The target is valyl-tRNA synthetase from Pseudomonas.

Target sequence, possibly a single domain: MRFNYVALAMLALISMAPSAQAKGLNKQQIEMCRWGSDIARSAQHSKLSGTTLWRARENLKARKYPRAWMPKMALGITEQTYASRSRLQPASVKKTYYDGCIRHEQARQHLGRR

Starting nanobody (VHH), numbered sequentially along the chain: QVQLVESVGGLVQPGDSLRLSCAASGPNTDFSVMAWFRQVPGKEREFVSHIFSTGSANYADSVEGRFTISRDSAKRTVYLQMNTLAPEDTAAYYCAAAYDALGFLRFPEKYDSWGQGTLVTVSS

Modelled complex:
Amino acid sequence: MRFNYVALAMLALISMAPSAQAKGLNKQQIEMCRWGSDIARSAQHSKLSGTTLWRARENLKARKYPRAWMPKMALGITEQTYASRSRLQPASVKKTYYDGCIRHEQARQHLGRR
Amino acid sequence: QVQLVESVGGLVQPGDSLRLSCAASGPNTDFSVMAWFRQVPGKEREFVSHIFSTGSANYADSVEGRFTISRDSAKRTVYLQMNTLAPEDTAAYYCAAAYDALGFLRFPEKYDSWGQGTLVTVSS
Repeated sequence: MRFNYVALAMLALISMAPSAQAKGLNKQQIEMCRWGSDIARSAQHSKLSGTTLWRARENLKARKYPRAWMPKMALGITEQTYASRSRLQPASVKKTYYDGCIRHEQARQHLGRR
Repeated sequence: QVQLVESVGGLVQPGDSLRLSCAASGPNTDFSVMAWFRQVPGKEREFVSHIFSTGSANYADSVEGRFTISRDSAKRTVYLQMNTLAPEDTAAYYCAAAYDALGFLRFPEKYDSWGQGTLVTVSS
């Protein structure tokens, strides 16, 4: 994996940069990306702690979710995280997910405008 | 160096089906995720679908229910079954693969290897 994240890392290290990167998105889009990034952090923590994917999936199925889109998203992010052999810190996984989610939502919104 | 080779695309009518394949060859084909992207000229590559080494798959909203991604690990091949094709599905389709399944995998820059692309045209 060879992405040049130097510019992105600098943006992510500045406490105000995440809000600037989210410019143009509505509250629901930001909430989705933030929530998904927290799931990615939790999944990486579980993986590094030795929790099996099976147990992690069962725990997610047993949770109560306030929004309809959350269960499928949580399962997908968790399976993605366990498919990786990376041992990056959970906070790094969270940041990488959040930044990518925000950029994707901005690009998708732009394409929808034509 | 790893190579990803897509099958030949085609020209089809609205409502038709088409199946694409992508074979991985060379060293280091132990990918955590394989994906399909598509690109209309003048636009950025758009996520279509990906499948993890565990067998789980995700789809873009625009293709969910119509397209199915699958893999044959013995052949190191990923497939995209495209049903109910419409003119808006016209694009160059690219196979992609990544060793690390972390980050936002709908973003093309996450993928380590890419095929040359194959053209699918759905007449209007």

All structures and effects described here come from a structure prediction model, not from measurement, and real binding may differ.

## Mutant 1: L102D

L102D, in the binder's CDR3, is predicted to impair binding. It exchanges a hydrophobic side chain for a short, negatively charged one. Neither this mutant nor the starting design has a reliable placement on the target, so no particular contact can be blamed. The starting design remains the incumbent, the best design so far.

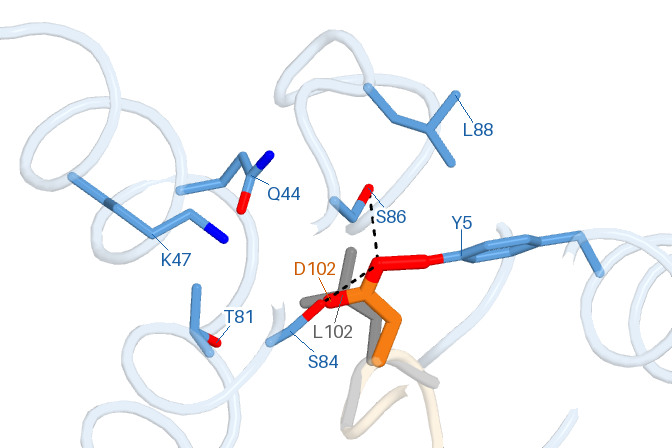
L102D near target Thr81, Ser84, Ser86 and Leu88, with the old side chain in gray, the new one in orange and target residues in blue. These views use one predicted model apiece and draw its polar contacts as dashes; the description keeps to bonds found in a majority of the models.

## Mutant 2: F107P

With F107P, computed binding goes down. Proline removes an aromatic ring from CDR3 and restricts the backbone. Either could matter, but the binding mode is uncertain before and after, leaving the cause open. Phe107 stays.

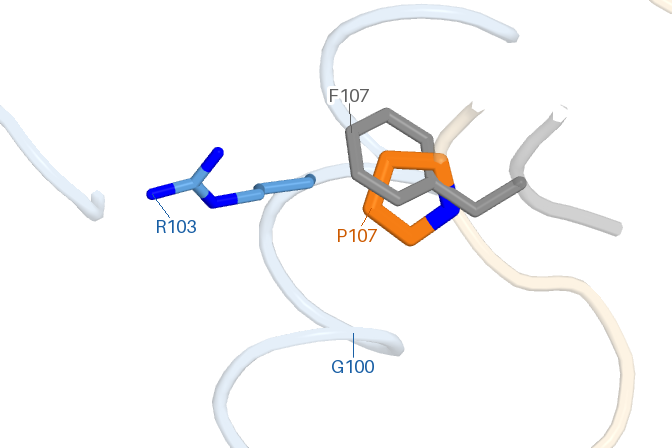
F107P with target Gly100 and Arg103.

## Mutant 3: S32A

S32A is predicted to be tolerated, with binding about unchanged. The substitution takes only a hydroxyl from CDR1, and the nanobody still finds no settled position on the target. It is not carried forward.

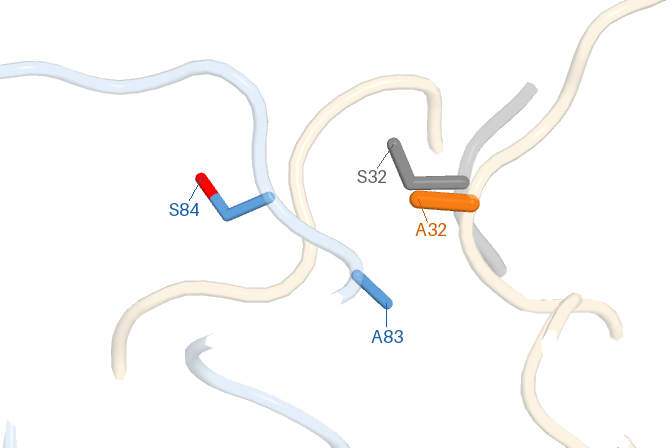
S32A beside target Ala83 and Ser84.

## Mutant 4: A101V

A101V is predicted to be damaging. Valine puts a bulkier, branched side chain into CDR3, although without a trustworthy model of either complex there is no telling what it runs into. The incumbent keeps Ala101.

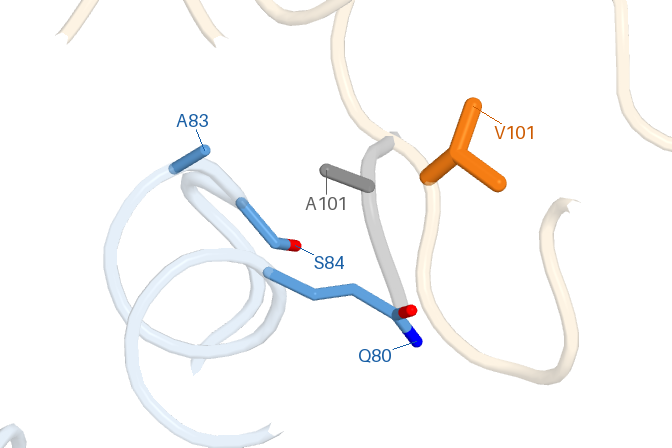
A101V with target Gln80, Ala83 and Ser84.

## Mutant 5: Y111A

Computed binding falls with Y111A. A large aromatic residue near the end of CDR3 can help support the loop, and alanine may take that support away. This is only a guess, since the docking remains unresolved. The substitution is dropped.

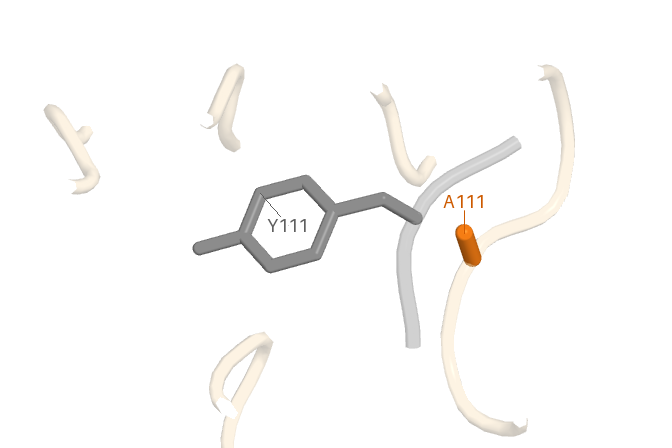
Y111A, with no target residue close enough to be drawn.

## Mutant 6: F104Y+F107Y

F104Y+F107Y is predicted to improve binding greatly. The nanobody now takes up a defined position, with both CDR3 tyrosines against a target helix. Binder Tyr104 lies across target Tyr97, Gly100, Cys101 and His104, while binder Tyr107 covers target Gly100, Arg103 and His104.

A glycine leaves an open patch on a helix where flat rings can approach closely. Tyrosine keeps the ring and adds a hydroxyl, which may suit the polar histidine and arginine bordering this patch. The substitutions arrive together, so neither can be credited alone. This mutant becomes the incumbent.

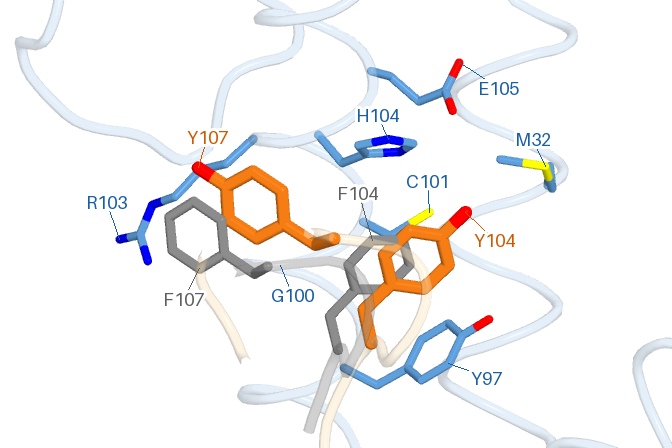
F104Y+F107Y with target Tyr97, Gly100, Cys101, Arg103 and His104.

## Mutant 7: F52G

F52G leaves computed binding about where it was. In CDR2, Phe52 rests against Glu79, Gln80 and Ala83 on another target helix, whereas glycine only grazes Ala83. Losing so much contact at so little cost suggests that the ring contributes little overall, perhaps because it fits imperfectly. The incumbent is unchanged.

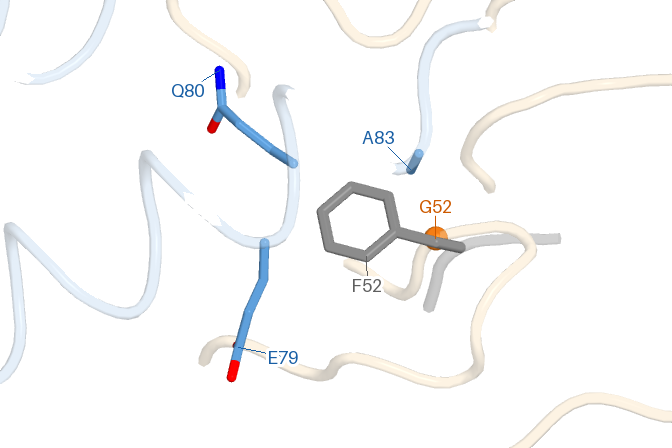
F52G with target Glu79, Gln80 and Ala83.

## Mutant 8: D100N

D100N is predicted to impair binding. Binder Asp100, in CDR3, forms a hydrogen bond with Ser84 in a target loop. Asparagine keeps that bond, and binder Ala101 even gains contact with target Ala83, so the contacts do not explain the decline. A charged carboxylate may simply be a better partner for the serine than a neutral amide. Asp100 is retained.

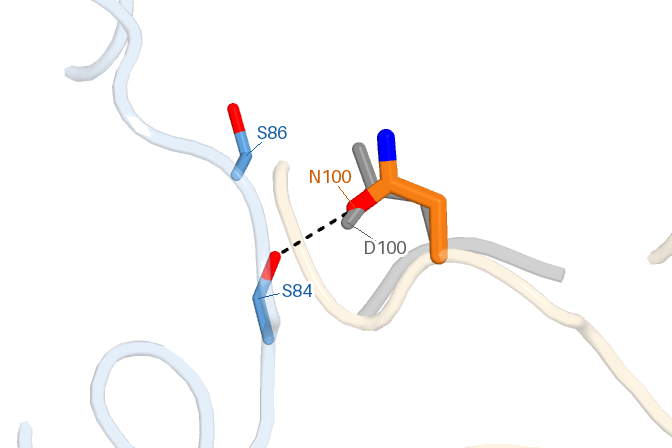
D100N near target Ser84 and Ser86.

## Mutant 9: L102F+Y104D

Computed binding drops sharply with L102F+Y104D. In the incumbent, binder Leu102 nestles among target Thr81, Ser84, Ser86 and Val93, and binder Tyr104 covers the patch around target Gly100. The mutant no longer docks reliably. Phenylalanine may be too large for the leucine's site, and aspartate cannot replace a broad aromatic surface, but their shares of the loss cannot be separated. Both are discarded.

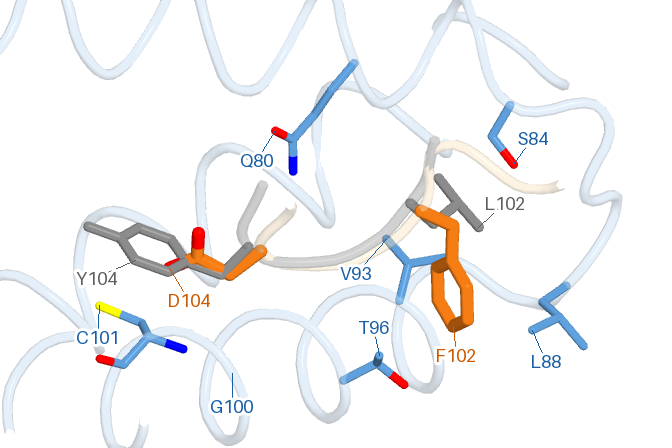
L102F+Y104D with target residues including Ser84, Val93, Gly100 and Cys101.

## Mutant 10: N58Q

N58Q is predicted to be advantageous. Asn58, in CDR2, only brushes target Gly76 and Glu79. Glutamine sits against Gly76 and hydrogen-bonds to its backbone, and binder Ala101 picks up contact with target Ala83. The extra methylene probably lets the same amide reach a backbone that the glycine leaves exposed. Gln58 joins the two tyrosines in the new incumbent.

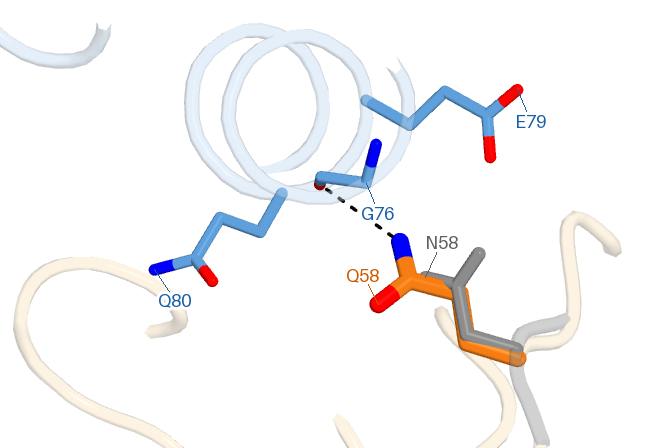
N58Q with target Gly76, Glu79 and Gln80.

## Mutant 11: A101S+Y104S

A101S+Y104S is predicted to be severely damaging. Before the change, binder Ala101 touches target Ala83 and makes a backbone hydrogen bond to target Gln80, while binder Tyr104 spans target Tyr97, Gly100, Cys101 and His104. Afterwards the complex has no dependable arrangement. Loss of the ring is a plausible cause, as in mutant 9, though each case includes a second substitution. The incumbent stands.

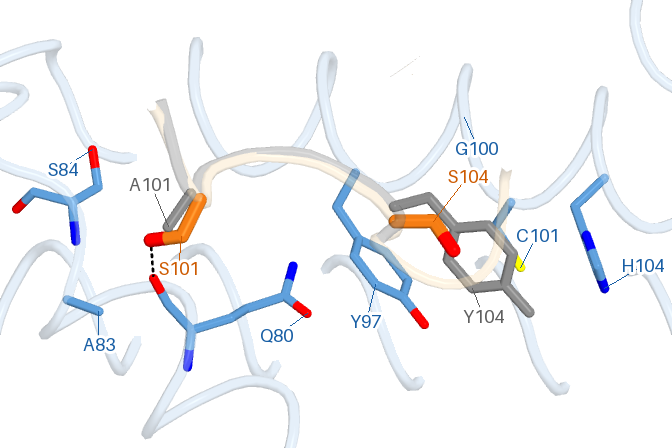
A101S+Y104S with target Gln80, Ala83, Tyr97, Gly100, Cys101 and His104.

## Mutant 12: G103T

With G103T, computed binding goes down steeply. The backbone hydrogen bond from this CDR3 position to target Gln80 survives, but neighboring contacts shift. Binder Ser32 gains a hydrogen bond to the backbone of target Ala83, binder Leu102 reaches target Leu88, and binder Ala101 loses contact with Ala83. These changes do not account for so large a loss. The loop may need glycine's small size or its backbone freedom, and Gly103 is kept.

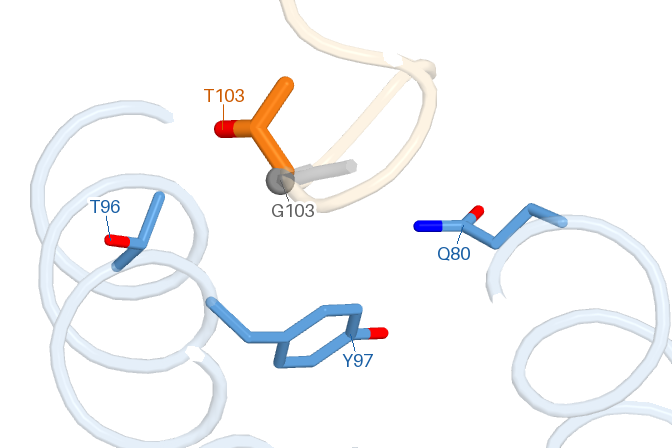
G103T with target Gln80, Thr96 and Tyr97.

## Mutant 13: L105I+E109F

L105I+E109F, both in CDR3, is predicted to impair binding. Isoleucine leans on target Gln80 as leucine does, and binder position 109 has no lasting target contact with either side chain. Elsewhere, the backbone of binder Tyr59 loses its hydrogen bond to target Lys72. Altered branching at 105 or an exposed hydrophobic ring at 109 could shift the loop, but the pair does not show which. Neither is adopted.

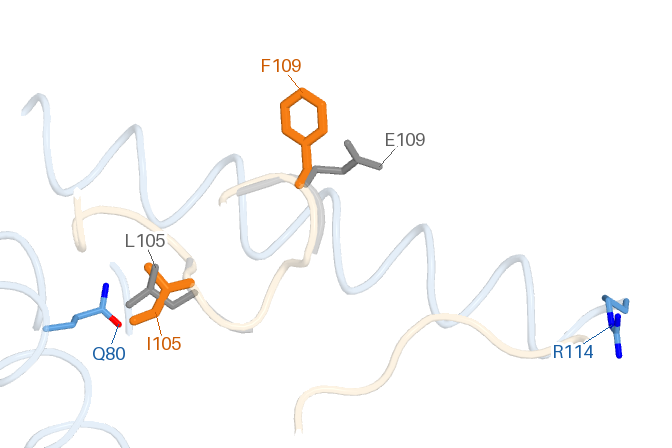
L105I+E109F with target Gln80 and Arg114.

## Mutant 14: A101E

A101E is predicted to be highly damaging. Glutamate stays against target Ala83, extends to Ser84 and hydrogen-bonds to that serine's backbone. However, the binder's own backbone hydrogen bond from position 101 to target Gln80 disappears. A long, charged side chain seems to fit poorly where the loop runs so close to the helix, and the new contacts do not compensate. Alanine stays.

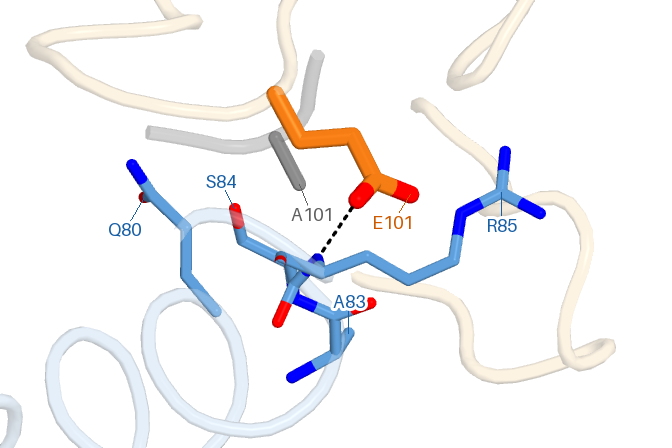
A101E with target Gln80, Ala83, Ser84 and Arg85.

## Mutant 15: A101V+E109Q

Computed binding declines with A101V+E109Q. Valine preserves the backbone hydrogen bond to target Gln80 and widens the contact from Ala83 to include Gln80 and Ser84. Binder Gln109, like the glutamate, has no persistent partner. In exchange, binder Thr54 loses contact with target Ala83, and binder Tyr59 loses its bond to target Lys72.

Extra bulk at 101 may nudge the rest of the nanobody away. That would agree with mutants 4 and 14, although E109Q could contribute. The incumbent is retained.

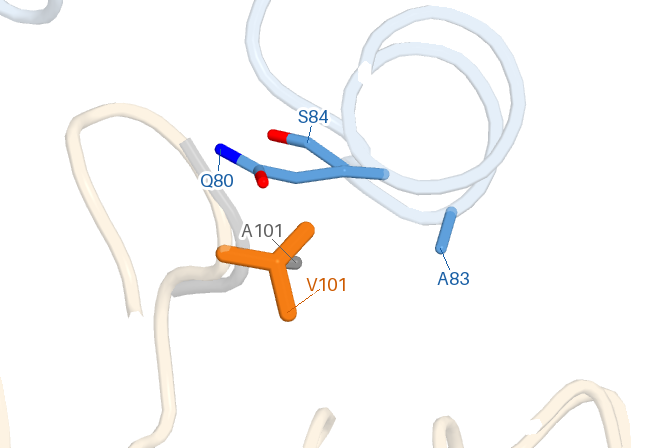
The A101V substitution with target Gln80, Ala83 and Ser84.

## Mutant 16: S32G+Y107T

S32G+Y107T is predicted to weaken binding. Binder position 32 gives up a marginal contact with target Ala83. At 107, threonine just reaches target His104, where tyrosine covers Gly100, Arg103 and His104. Binder Glu109 gains a salt bridge with target Arg103, but binder Phe52 loses contact with target Glu79 and the bond from binder Tyr59 to target Lys72 breaks. The missing ring is the likelier cause, though it is not tested alone. Neither substitution is kept.

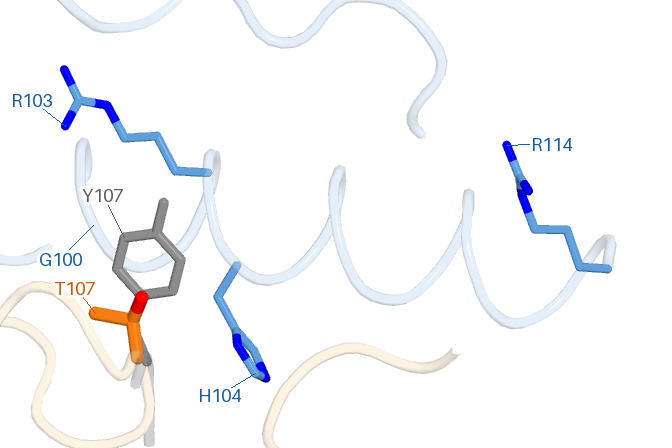
The Y107T substitution with target Gly100, Arg103, His104 and Arg114.

## Mutant 17: F52L

F52L is predicted to improve binding by a large margin. Leucine meets the same target residues as phenylalanine: Glu79, Gln80 and Ala83. The backbone of binder Arg106 gains a hydrogen bond to target His104, while binder Gln58 loses its bond to target Gly76 and binder Ala101 no longer touches target Ala83.

The nanobody appears to settle slightly differently. Taken with the neutral result for glycine, this suggests that filling the site helps when the side chain fits, and that leucine fits better than a rigid ring. This mutant becomes the incumbent.

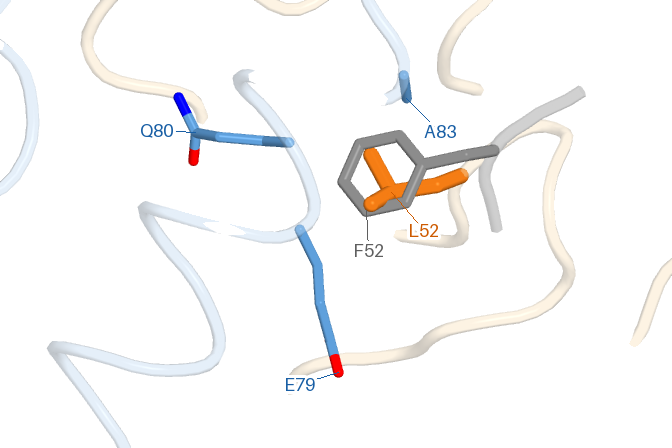
F52L with target Glu79, Gln80 and Ala83.

## Mutant 18: L105H

Computed binding falls a long way with L105H. Histidine replaces leucine's packing against target Gln80 with a hydrogen bond. Binder Gln58 also bonds to Gln80 and binder Ala101 regains target Ala83, but the bond from binder Arg106 to target His104 is lost. Although glutamine is polar, it may be better served here by a nonpolar neighbor of leucine's shape. Leu105 remains.

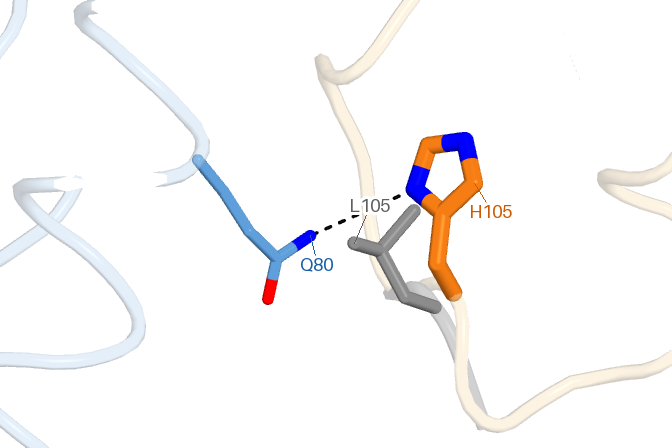
L105H beside target Gln80.

## Mutant 19: L105P+Y107F

L105P+Y107F is predicted to impair binding severely. Proline still contacts target Gln80, but it constrains the CDR3 backbone. Phenylalanine at 107 keeps target Arg103 and loses the contacts that tyrosine makes with target Gly100 and His104. Either a reshaped loop or the missing hydroxyl could displace the ring, and the two cannot be told apart. Both substitutions are rejected.

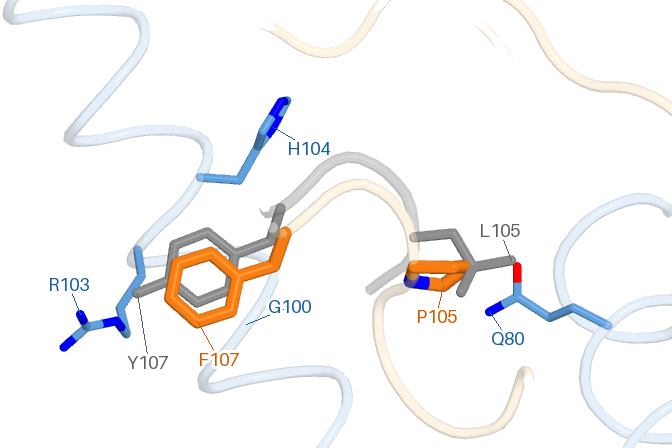
L105P+Y107F with target Gln80, Gly100, Arg103 and His104.

## The best design

Mutant 17 is the best overall. It carries F52L+N58Q+F104Y+F107Y, has a confidently modelled interface and is predicted to bind far better than the starting design.

Final sequence: QVQLVESVGGLVQPGDSLRLSCAASGPNTDFSVMAWFRQVPGKEREFVSHILSTGSAQYADSVEGRFTISRDSAKRTVYLQMNTLAPEDTAAYYCAAAYDALGYLRYPEKYDSWGQGTLVTVSS

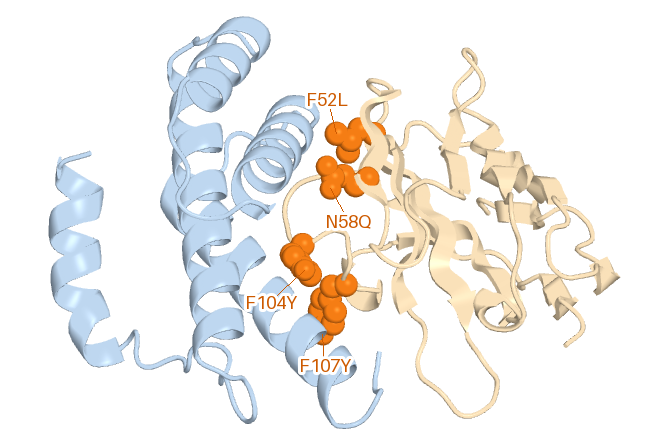
The final complex, with the target in pale blue, the binder in pale orange and the side chains that differ from the start as orange spheres.

## What the target wants

The predictions favor a CDR3 that spans two target helices and the loop between them. On one helix, they favor tyrosines at binder positions 104 and 107, covering the surface around target Gly100 and His104, with the backbone of binder Arg106 also bonding to that histidine.

On the other helix, target Gln80 is central. Binder Ala101 and Gly103 hydrogen-bond to it through their backbones, and both positions appear to need small residues. Leucine is preferred at binder position 105, against Gln80, and at 102, among target Thr81, Ser84, Ser86 and Val93. At binder position 100, aspartate is favored over asparagine as the partner of target Ser84.

In CDR2, the predictions favor leucine at 52, against target Glu79, Gln80 and Ala83. Glutamine at 58 is predicted to help when introduced, though its bond to target Gly76 is absent from the final model. Binder Ser56 hydrogen-bonds to target Glu79 and framework Glu64 forms a salt bridge with target Lys72, but neither is tested by substitution.

The predictions argue against added bulk at binder positions 101 and 103 and against histidine at 105. On the evidence of paired substitutions, they also disfavor removing either tyrosine ring or replacing the CDR3 leucines. Several mutants gain hydrogen bonds or a salt bridge and still lose computed binding, so close fit appears to count for more here than added polar contacts.